The surface that the binder covers on this Sphingomonas lysozyme combines an alanine-rich helical stretch with neighbouring helices and loops, where nonpolar side chains lie among charged ones. The binder is a helical minibinder of 75 residues. All structures and effects described here come from a prediction model, and real binding may differ.

Target sequence: MKRGELSPAQARAAAAGGAMSLALAAAMAISAVWEGNSLTPYHDPIGVWTVCRGETHVPMRPYTEAECDAIDRRRMTLRLQEVRELNPGIVADPLQWAAHASLANNVGRANYARSSTLRLYKQGRKREACDAIRSWRLAGGKVWQGLVLRRTGDAARLGEIELCKKGLAA

Starting binder: MELTDEDFAKSDDPEVQQARRMARQLERVKRENGKNPLGKRLIRLLIKFYKKEARKLKDLPRKRRYFLRKLKELE

Structure prediction before any mutation:
Amino acid sequence: MKRGELSPAQARAAAAGGAMSLALAAAMAISAVWEGNSLTPYHDPIGVWTVCRGETHVPMRPYTEAECDAIDRRRMTLRLQEVRELNPGIVADPLQWAAHASLANNVGRANYARSSTLRLYKQGRKREACDAIRSWRLAGGKVWQGLVLRRTGDAARLGEIELCKKGLAA
Amino acid sequence: MELTDEDFAKSDDPEVQQARRMARQLERVKRENGKNPLGKRLIRLLIKFYKKEARKLKDLPRKRRYFLRKLKELE
């Protein structure tokens, strides 16, 4: 191959590298809307020490804005990697990947792994997979409006389904 | 008198700090993904919602105008 010319495989690899960066940016945008941002530790409603954007597994001390941003970036990178492990094909759809990672972050890896969203995506039913995110709205057997809004969005806040659907082919 | 980036950044108001975080996130998306077609779609989607977040700054009109100017620069 001549110097300066990319093979088709090299071109595909370069595009895939951009997929992670874009997915991470999208996932962090959802986190910024729905996870809060507290530079000082506080107790959540069930008494768990929490800081930054819902972090419970970092030292409980004051953080700077830059530190909380870095912690969120690290967490969302891990969630994106977990989704990719369960669904390697998701890298082709970076905005859907971000929505799947946001769901996994909120409901847990095990729940995401058995979700209709993952199953429908693997079947190529990508629009239905986005819509299936809606079902994750119960806590203690009851519908929680905060979970409903996180999935669907509202007039002012971007929801996971909206992000997912923005990633569908035109 | 116009606000500067420093005046905006110095605010202790949580709604101003949230707006600042949104602007920084959007700057990063544009820098890293701004030429990517899906990146452009994400930018348009984020700007749509971030403009609506400006309603939380209605009682701080100079900061609201600054934030909206920043969003327009990033479109």
């Amino acid at each position: 191959m001549k110097r300066g010319e990319l093979s088709p495989a090299q071109a595909r690899a370069a595009a895939a590298g951009g997929a992670m960066s874009l997915a991470l940016a999208a996932a962090m945008a959802i986190s910024a809307v729905w996870e809060g941002n507290s530079l000082t530790p506080y107790h959540d409603p069930i008494g768990v020490w929490t800081v930054c954007r819902g972090e419970t597994h970092v030292p409980m001390r004051p953080y700077t804005e830059a530190e909380c941003d870095a912690i969120d970036r690290r967490r969302m990178t891990l969630r994106l990697q977990e989704v990719r492990e369960l669904n390697p094909g998701i890298v082709a759809d970076p905005l859907q990947w971000a929505a799947h990672a946001s769901l996994a972050n909120n409901v847990g890896r095990a729940n995401y792994a058995r979700s209709s969203t993952l199953r429908l995506y693997k079947q190529g039913r990508k629009r239905e997979a986005c819509d299936a995110i809606r079902s994750w709205r119960l806590a203690g057997g009851k519908v929680w409006q905060g979970l409903v809004l996180r999935r669907t969005g509202d007039a002012a806040r971007l929801g996971e389904i909206e992000l997912c659907k923005k990633g569908l082919a035109a | 008198m116009e606000l500067t980036d420093e005046d905006f950044a110095k605010s202790d108001d949580p709604e101003v700090q949230q707006a600042r975080r949104m602007a920084r996130q959007l700057e990063r998306v544009k820098r890293e993904n701004g030429k990517n077609p899906l990146g452009k779609r994400l930018i348009r989607l984020l700007i749509k919602f971030y403009k609506k977040e400006a309603r939380k700054l209605k009682d701080l009109p100079r900061k609201r105008r600054y934030f909206l100017r920043k969003l327009k620069e990033l479109e």

The binder's second helix offers mostly polar side chains to a region that includes the target's Asn37, Glu65 and Arg73. Its third helix lays leucines and a phenylalanine against the target's Leu22, Ala26, Ala29 and the loop around Leu158. Each candidate is made from, and compared with, the best design so far.

We begin with p.Asn33Ala/p.Leu38Gly/p.Arg41Glu. The binder's Asn33 and Leu38 rest on target Leu22, Leu38 also meets target Pro94, and Arg41 hydrogen-bonds to the backbone of target Lys166 and Leu168. This variant is predicted to be a far worse binder than the starting design. The model cannot place it with confidence. Losing nonpolar surface and hydrogen-bond donors together may be too much, but the three effects cannot be separated.

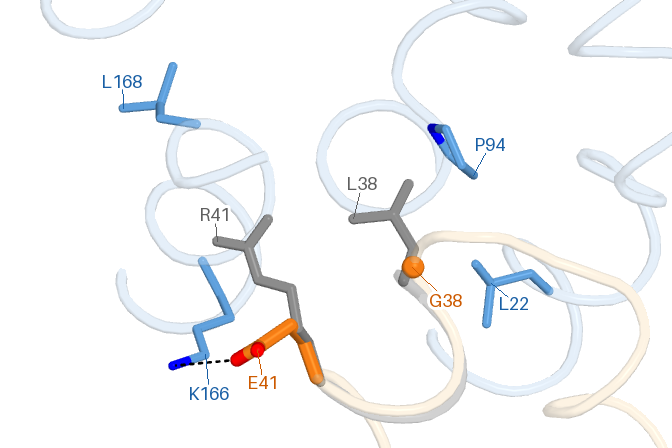
Substitutions p.Arg41Glu and p.Leu38Gly beside target Leu22, Pro94, Lys166 and Leu168, with old side chains gray, new ones orange and target residues blue. Each close-up shows one of several predicted models, with close polar atoms joined by dashes; a bond that most other predictions lack is treated as absent in the text.

Next comes p.Glu32Lys/p.Leu38Ile/p.Leu46Phe. Binder Glu32 hydrogen-bonds to target Ser21, Leu38 sits on target Leu22 and Pro94, and Leu46 covers target Ala29. These substitutions are expected to make the design bind far worse. No reliable pose emerges. The charge reversal or either change in nonpolar shape could be responsible.

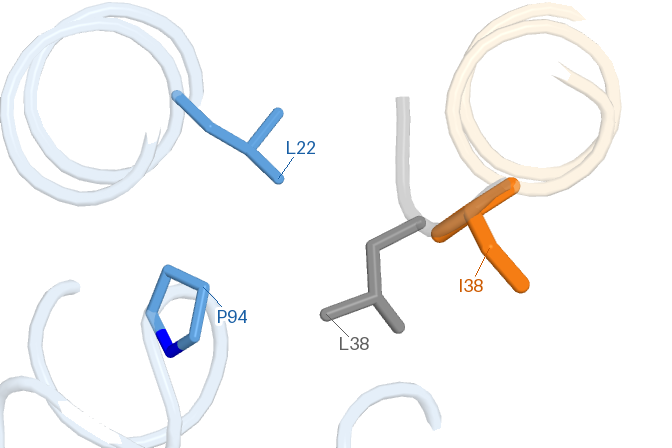
Substitution p.Leu38Ile near target Leu22 and Pro94, with the variant overlaid on the earlier design's pose.

In p.Leu45Ile/p.Arg55Phe, both positions lie in the third helix. Binder Leu45 contacts target Leu158, Leu163 and Lys166, while Arg55 grazes target Ala155. The pair is predicted to be detrimental to binding. Ile45 no longer reaches target Leu163, Phe55 finds no stable partner, and the salt bridge to target Glu65 passes from binder Arg21 to Arg20. Isoleucine branches closer to the backbone than leucine, which may shorten its reach here.

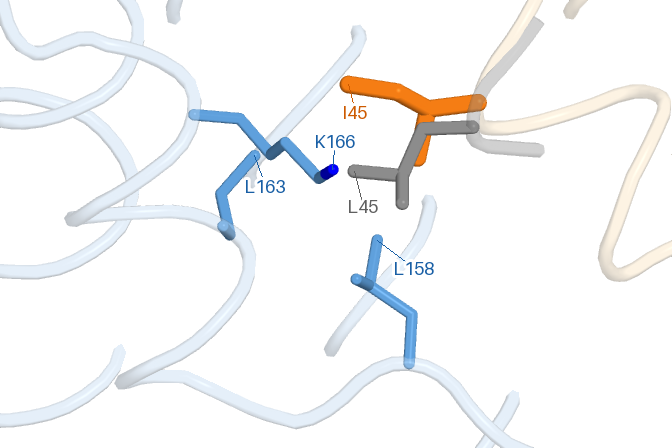
Substitution p.Leu45Ile with target Leu158, Leu163 and Lys166.

Consider p.Leu42Ile/p.Lys52Ser. Binder Leu42 nestles among target Leu22, Ala26 and Leu95, and Lys52 lies along target Ala155 and Ala156, hydrogen-bonding to the backbone of the former. The predicted result is a large setback. The complex has no dependable geometry. Isoleucine may fit the nonpolar patch poorly, and serine is probably too short to reach the loop.

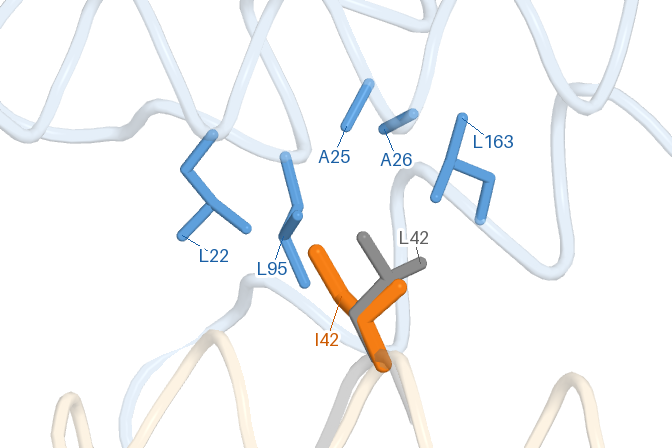
Substitution p.Leu42Ile among target Leu22, Ala25, Ala26, Leu95 and Leu163, superimposed on the earlier design's pose.

The candidate p.Arg28His replaces a binder arginine whose positive charge sits close to that of target Arg73. Predicted binding goes down. His28 hardly reaches that arginine, while binder Arg21 loses its salt bridge to target Glu65 and binder Lys52 its hydrogen bond to target Ala155. Any relief from repulsion seems to be outweighed by losses elsewhere.

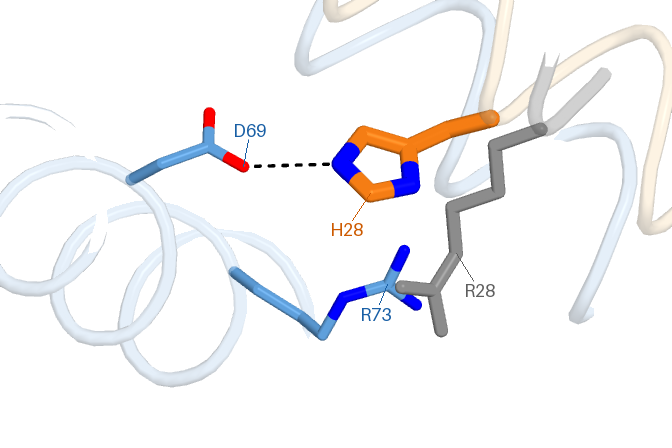
Substitution p.Arg28His near target Asp69 and Arg73.

With p.Phe49Tyr, a hydroxyl is added to the binder ring that lies against target Ala156, Arg157 and Leu158. The variant is expected to gain affinity, and becomes the best design so far. Tyr49 keeps those contacts and also touches and hydrogen-bonds to target Glu162. Tyrosine probably suits this site because its ring covers the loop while its tip meets a carboxylate.

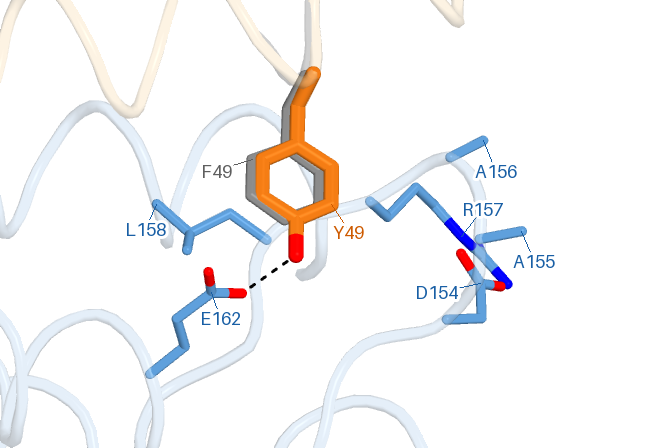
Substitution p.Phe49Tyr beside the target's Asp154 to Leu158 loop and Glu162.

Now take p.Leu38Arg/p.Glu53Asp. Binder Leu38 leans on target Pro94, and binder Glu53 just brushes target Ala156. This variant is modelled as a far worse binder than the Tyr49 design. Its placement is uncertain. A long, charged side chain beside a nonpolar patch is a plausible cause, although the aspartate may contribute.

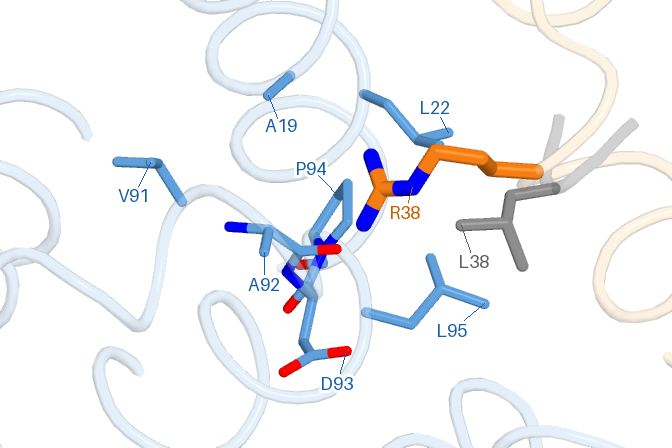
Substitution p.Leu38Arg near target Ala19, Leu22 and Val91 to Leu95, laid over the earlier design's pose.

The candidate p.Arg21Phe/p.Asn33Ala/p.Asn36Gln alters the second helix and the loop after it. Binder Arg21 touches target Asn37 and forms a salt bridge with target Glu65; Asn33 contacts target Leu22, which Asn36 only skims. Together the substitutions are predicted to make the design bind better, and all three are carried forward.

Phe21 lies against target Ala32, Asn37 and Arg53, and Ala33 retains the contact with target Leu22. Gln36 hydrogen-bonds to target Ser21 and the backbone of Gly18, while binder Gln25 gains a hydrogen bond to target Asp69. The ring's broad face and glutamine's extra length may both help, but this candidate cannot apportion the credit.

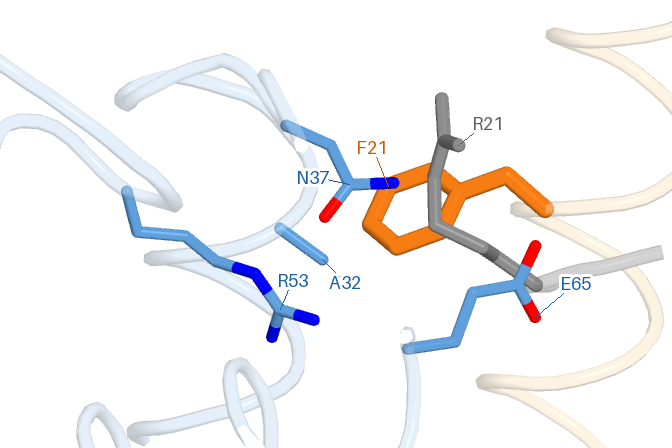
Substitution p.Arg21Phe with target Ala32, Asn37, Arg53 and Glu65.

On its own, p.Leu38Gly removes a binder side chain that now contacts target Leu22, Pro94 and Leu95. It is likely, by the model, to be detrimental to binding. Gly38 scarcely touches the two leucines, and binder Gln36 slips off target Leu22. The simplest inference is that lost nonpolar contact goes uncompensated in this sequence.

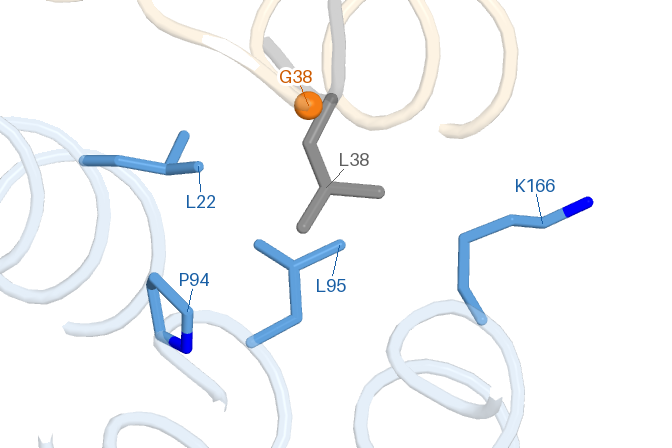
Substitution p.Leu38Gly near target Leu22, Pro94, Leu95 and Lys166.

In p.Phe21Arg/p.Tyr49His, two binder rings are replaced: Phe21, on target Ala32, Asn37 and Arg53, and Tyr49, on the target's Ala155 to Leu158 loop and Glu162. The prediction is a large setback. The binder adopts a different pose, with Arg21 lacking a steady partner and His49 against target Met28 and Ala29. This suggests that one or both original rings help position the helices.

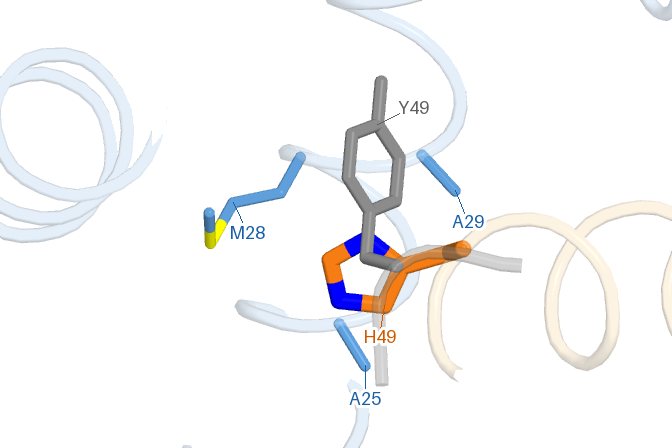
Substitution p.Tyr49His near target Ala25, Met28 and Ala29, with the old binder overlaid on the new pose.

We turn to p.Arg24Gln/p.Gln36Ser/p.Lys48Phe. Binder Arg24 and Lys48 form salt bridges with target Glu65 and Glu162 respectively, and Gln36 hydrogen-bonds to target Gly18 and Ser21. Predicted binding falls steeply. Gln24 and Ser36 make only glancing contact, and Phe48 makes none that lasts. The combined loss of charge pairs and hydrogen bonds is the likely reason.

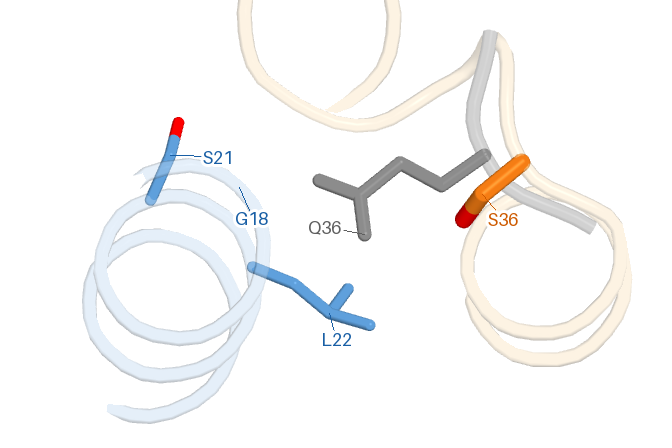
Substitution p.Gln36Ser with target Gly18, Ser21 and Leu22.

The next candidate is p.Phe21Arg/p.Gln36Tyr/p.Arg41Glu. Binder Phe21 covers its patch around target Asn37, Gln36 bonds to target Gly18 and Ser21, and Arg41 lies against the similarly charged target Lys166. The variant is expected to lose a great deal of affinity. Glu41 does form a salt bridge with that lysine, but Arg21 keeps only target Asn37, and Tyr36 touches target Gly18 without the hydrogen bonds. A new charge pair apparently cannot offset these losses.

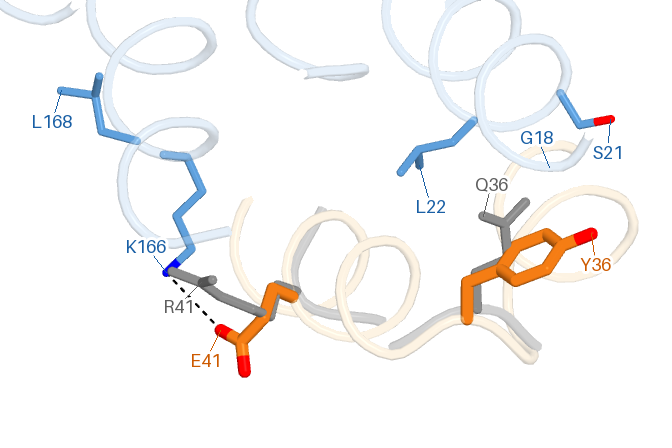
Substitutions p.Gln36Tyr and p.Arg41Glu with target Gly18, Ser21, Leu22, Lys166 and Leu168.

In p.Phe21Gln/p.Leu38Phe, the binder exchanges the ring facing target Ala32, Asn37 and Arg53, and the leucine facing target Leu22, Pro94 and Leu95. The computed outcome is a far worse binder than the best design so far. The model settles on no trustworthy arrangement. Glutamine may cover too little at one site, or phenylalanine may crowd the other.

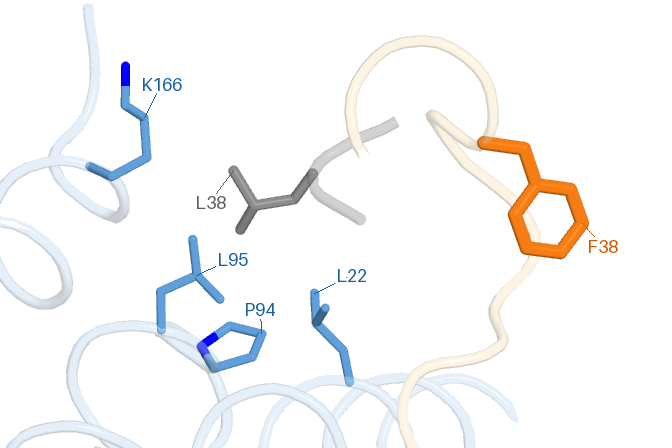
Substitution p.Leu38Phe near target Leu22, Pro94, Leu95 and Lys166, superimposed on the earlier design's pose.

With p.Leu38Gly/p.Glu53His, the binder's leucine on target Leu22, Pro94 and Leu95 changes along with the glutamate that brushes target Ala156. The pair is predicted to make the design bind better, and both substitutions are kept.

Neither new residue makes more than marginal contact. Elsewhere, binder Leu46 gains target Leu158 and binder Tyr50 gains target Val33, although binder Lys52 loses its hydrogen bond. Since Gly38 alone was unfavorable in the same background, His53 appears to make the difference, perhaps by letting the third helix settle differently. Its own contacts do not explain the gain, and it is never tested with Leu38.

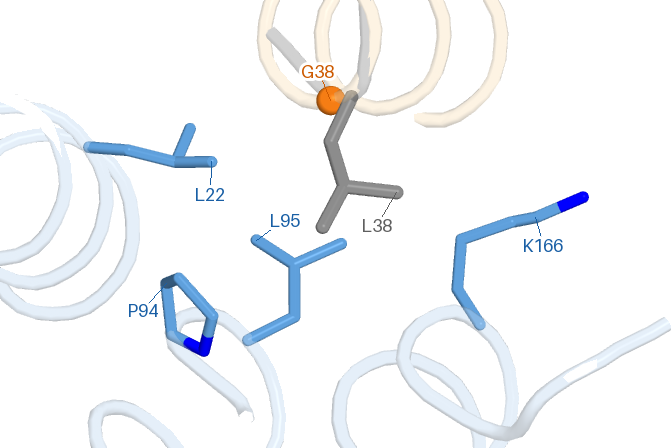
Substitution p.Leu38Gly beside target Leu22, Pro94, Leu95 and Lys166.

Consider p.Arg28Ile/p.Tyr49Gln. Binder Arg28 lies on target Met28 near Arg73, and Tyr49 spans the target's loop and hydrogen-bonds to its Glu162. The combination is predicted to be strongly detrimental. Ile28 contacts target Met28 and Ala29, but Gln49 barely reaches target Leu158 and Glu162, and binder Gln25 loses its bond to target Asp69. The missing ring is a likely cause, though position 28 may share the blame.

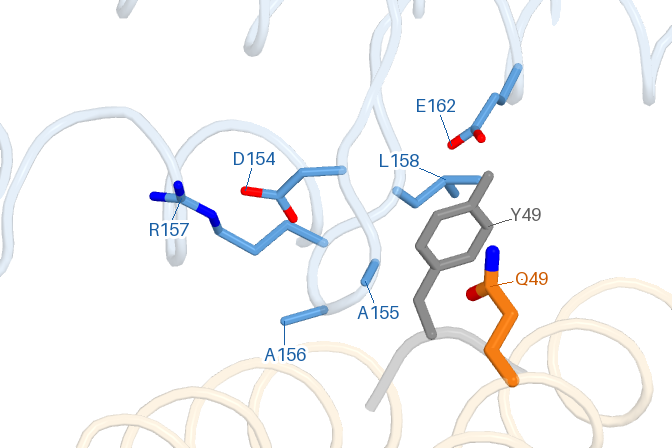
Substitution p.Tyr49Gln beside the target's Asp154 to Leu158 loop and Glu162.

The single substitution p.Phe21Arg restores the binder's original residue in place of the ring on target Ala32, Asn37 and Arg53. The model predicts a setback. Arg21 touches target Asn37 and hydrogen-bonds to the backbone of target Ala32, but the contact with target Arg53 disappears, as do those just gained by binder Leu46 and Tyr50. This isolates a preference for phenylalanine, probably because a neutral ring can lie against the target's arginine without repulsion.

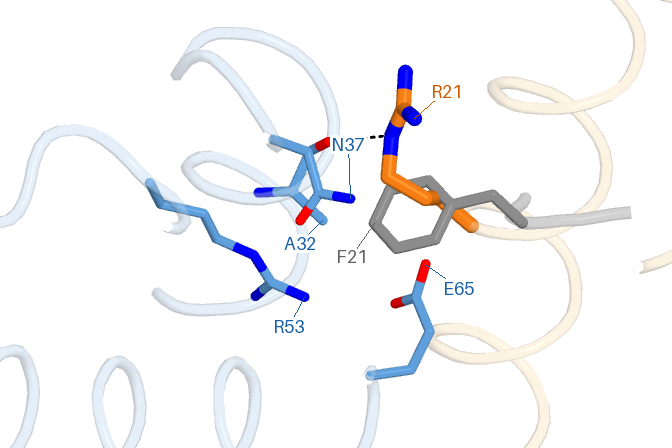
Substitution p.Phe21Arg with target Ala32, Asn37, Arg53 and Glu65.

The best design overall carries p.Arg21Phe/p.Asn33Ala/p.Asn36Gln/p.Leu38Gly/p.Phe49Tyr/p.Glu53His. It is predicted to bind far better than the start, and its interface is modelled with confidence.

Final binder: MELTDEDFAKSDDPEVQQARFMARQLERVKREAGKQPGGKRLIRLLIKYYKKHARKLKDLPRKRRYFLRKLKELE

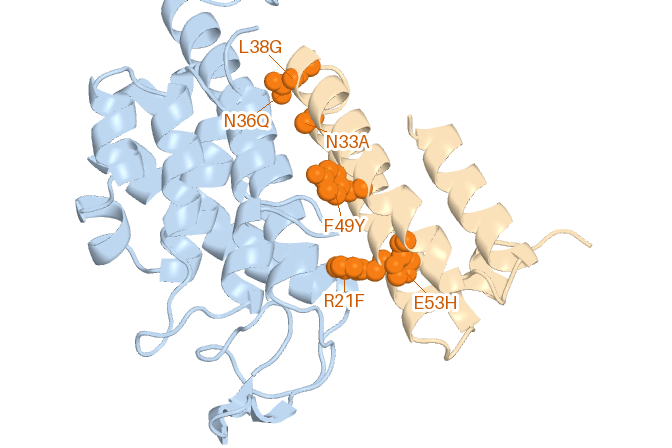
The final complex, with the target pale blue, the binder pale orange and side chains that differ from the start as orange spheres.

For this target, the predictions most clearly favor two aromatic binder residues: phenylalanine at 21, against target Ala32, Asn37 and Arg53, and tyrosine at 49, covering the target's loop and hydrogen-bonding to its Glu162. Between them, binder leucines at 42, 45 and 46 cover target Ala26, Ala29 and Leu158. Around this core, the favored design uses Gln36 to hydrogen-bond to target Gly18 and Ser21, and Arg20 and Lys48 to pair with target Glu65 and Glu162. The evidence for these leucines and polar residues comes from combined substitutions or from contacts alone.

The predictions argue against giving up either ring, reshaping the core leucines or replacing Gln36 with serine or tyrosine. They also give no support to removing binder Arg28 or Arg41 merely because a like charge is near. At binder position 38, isoleucine, arginine and phenylalanine appear only in unfavorable combinations, and glycine is favored only together with His53.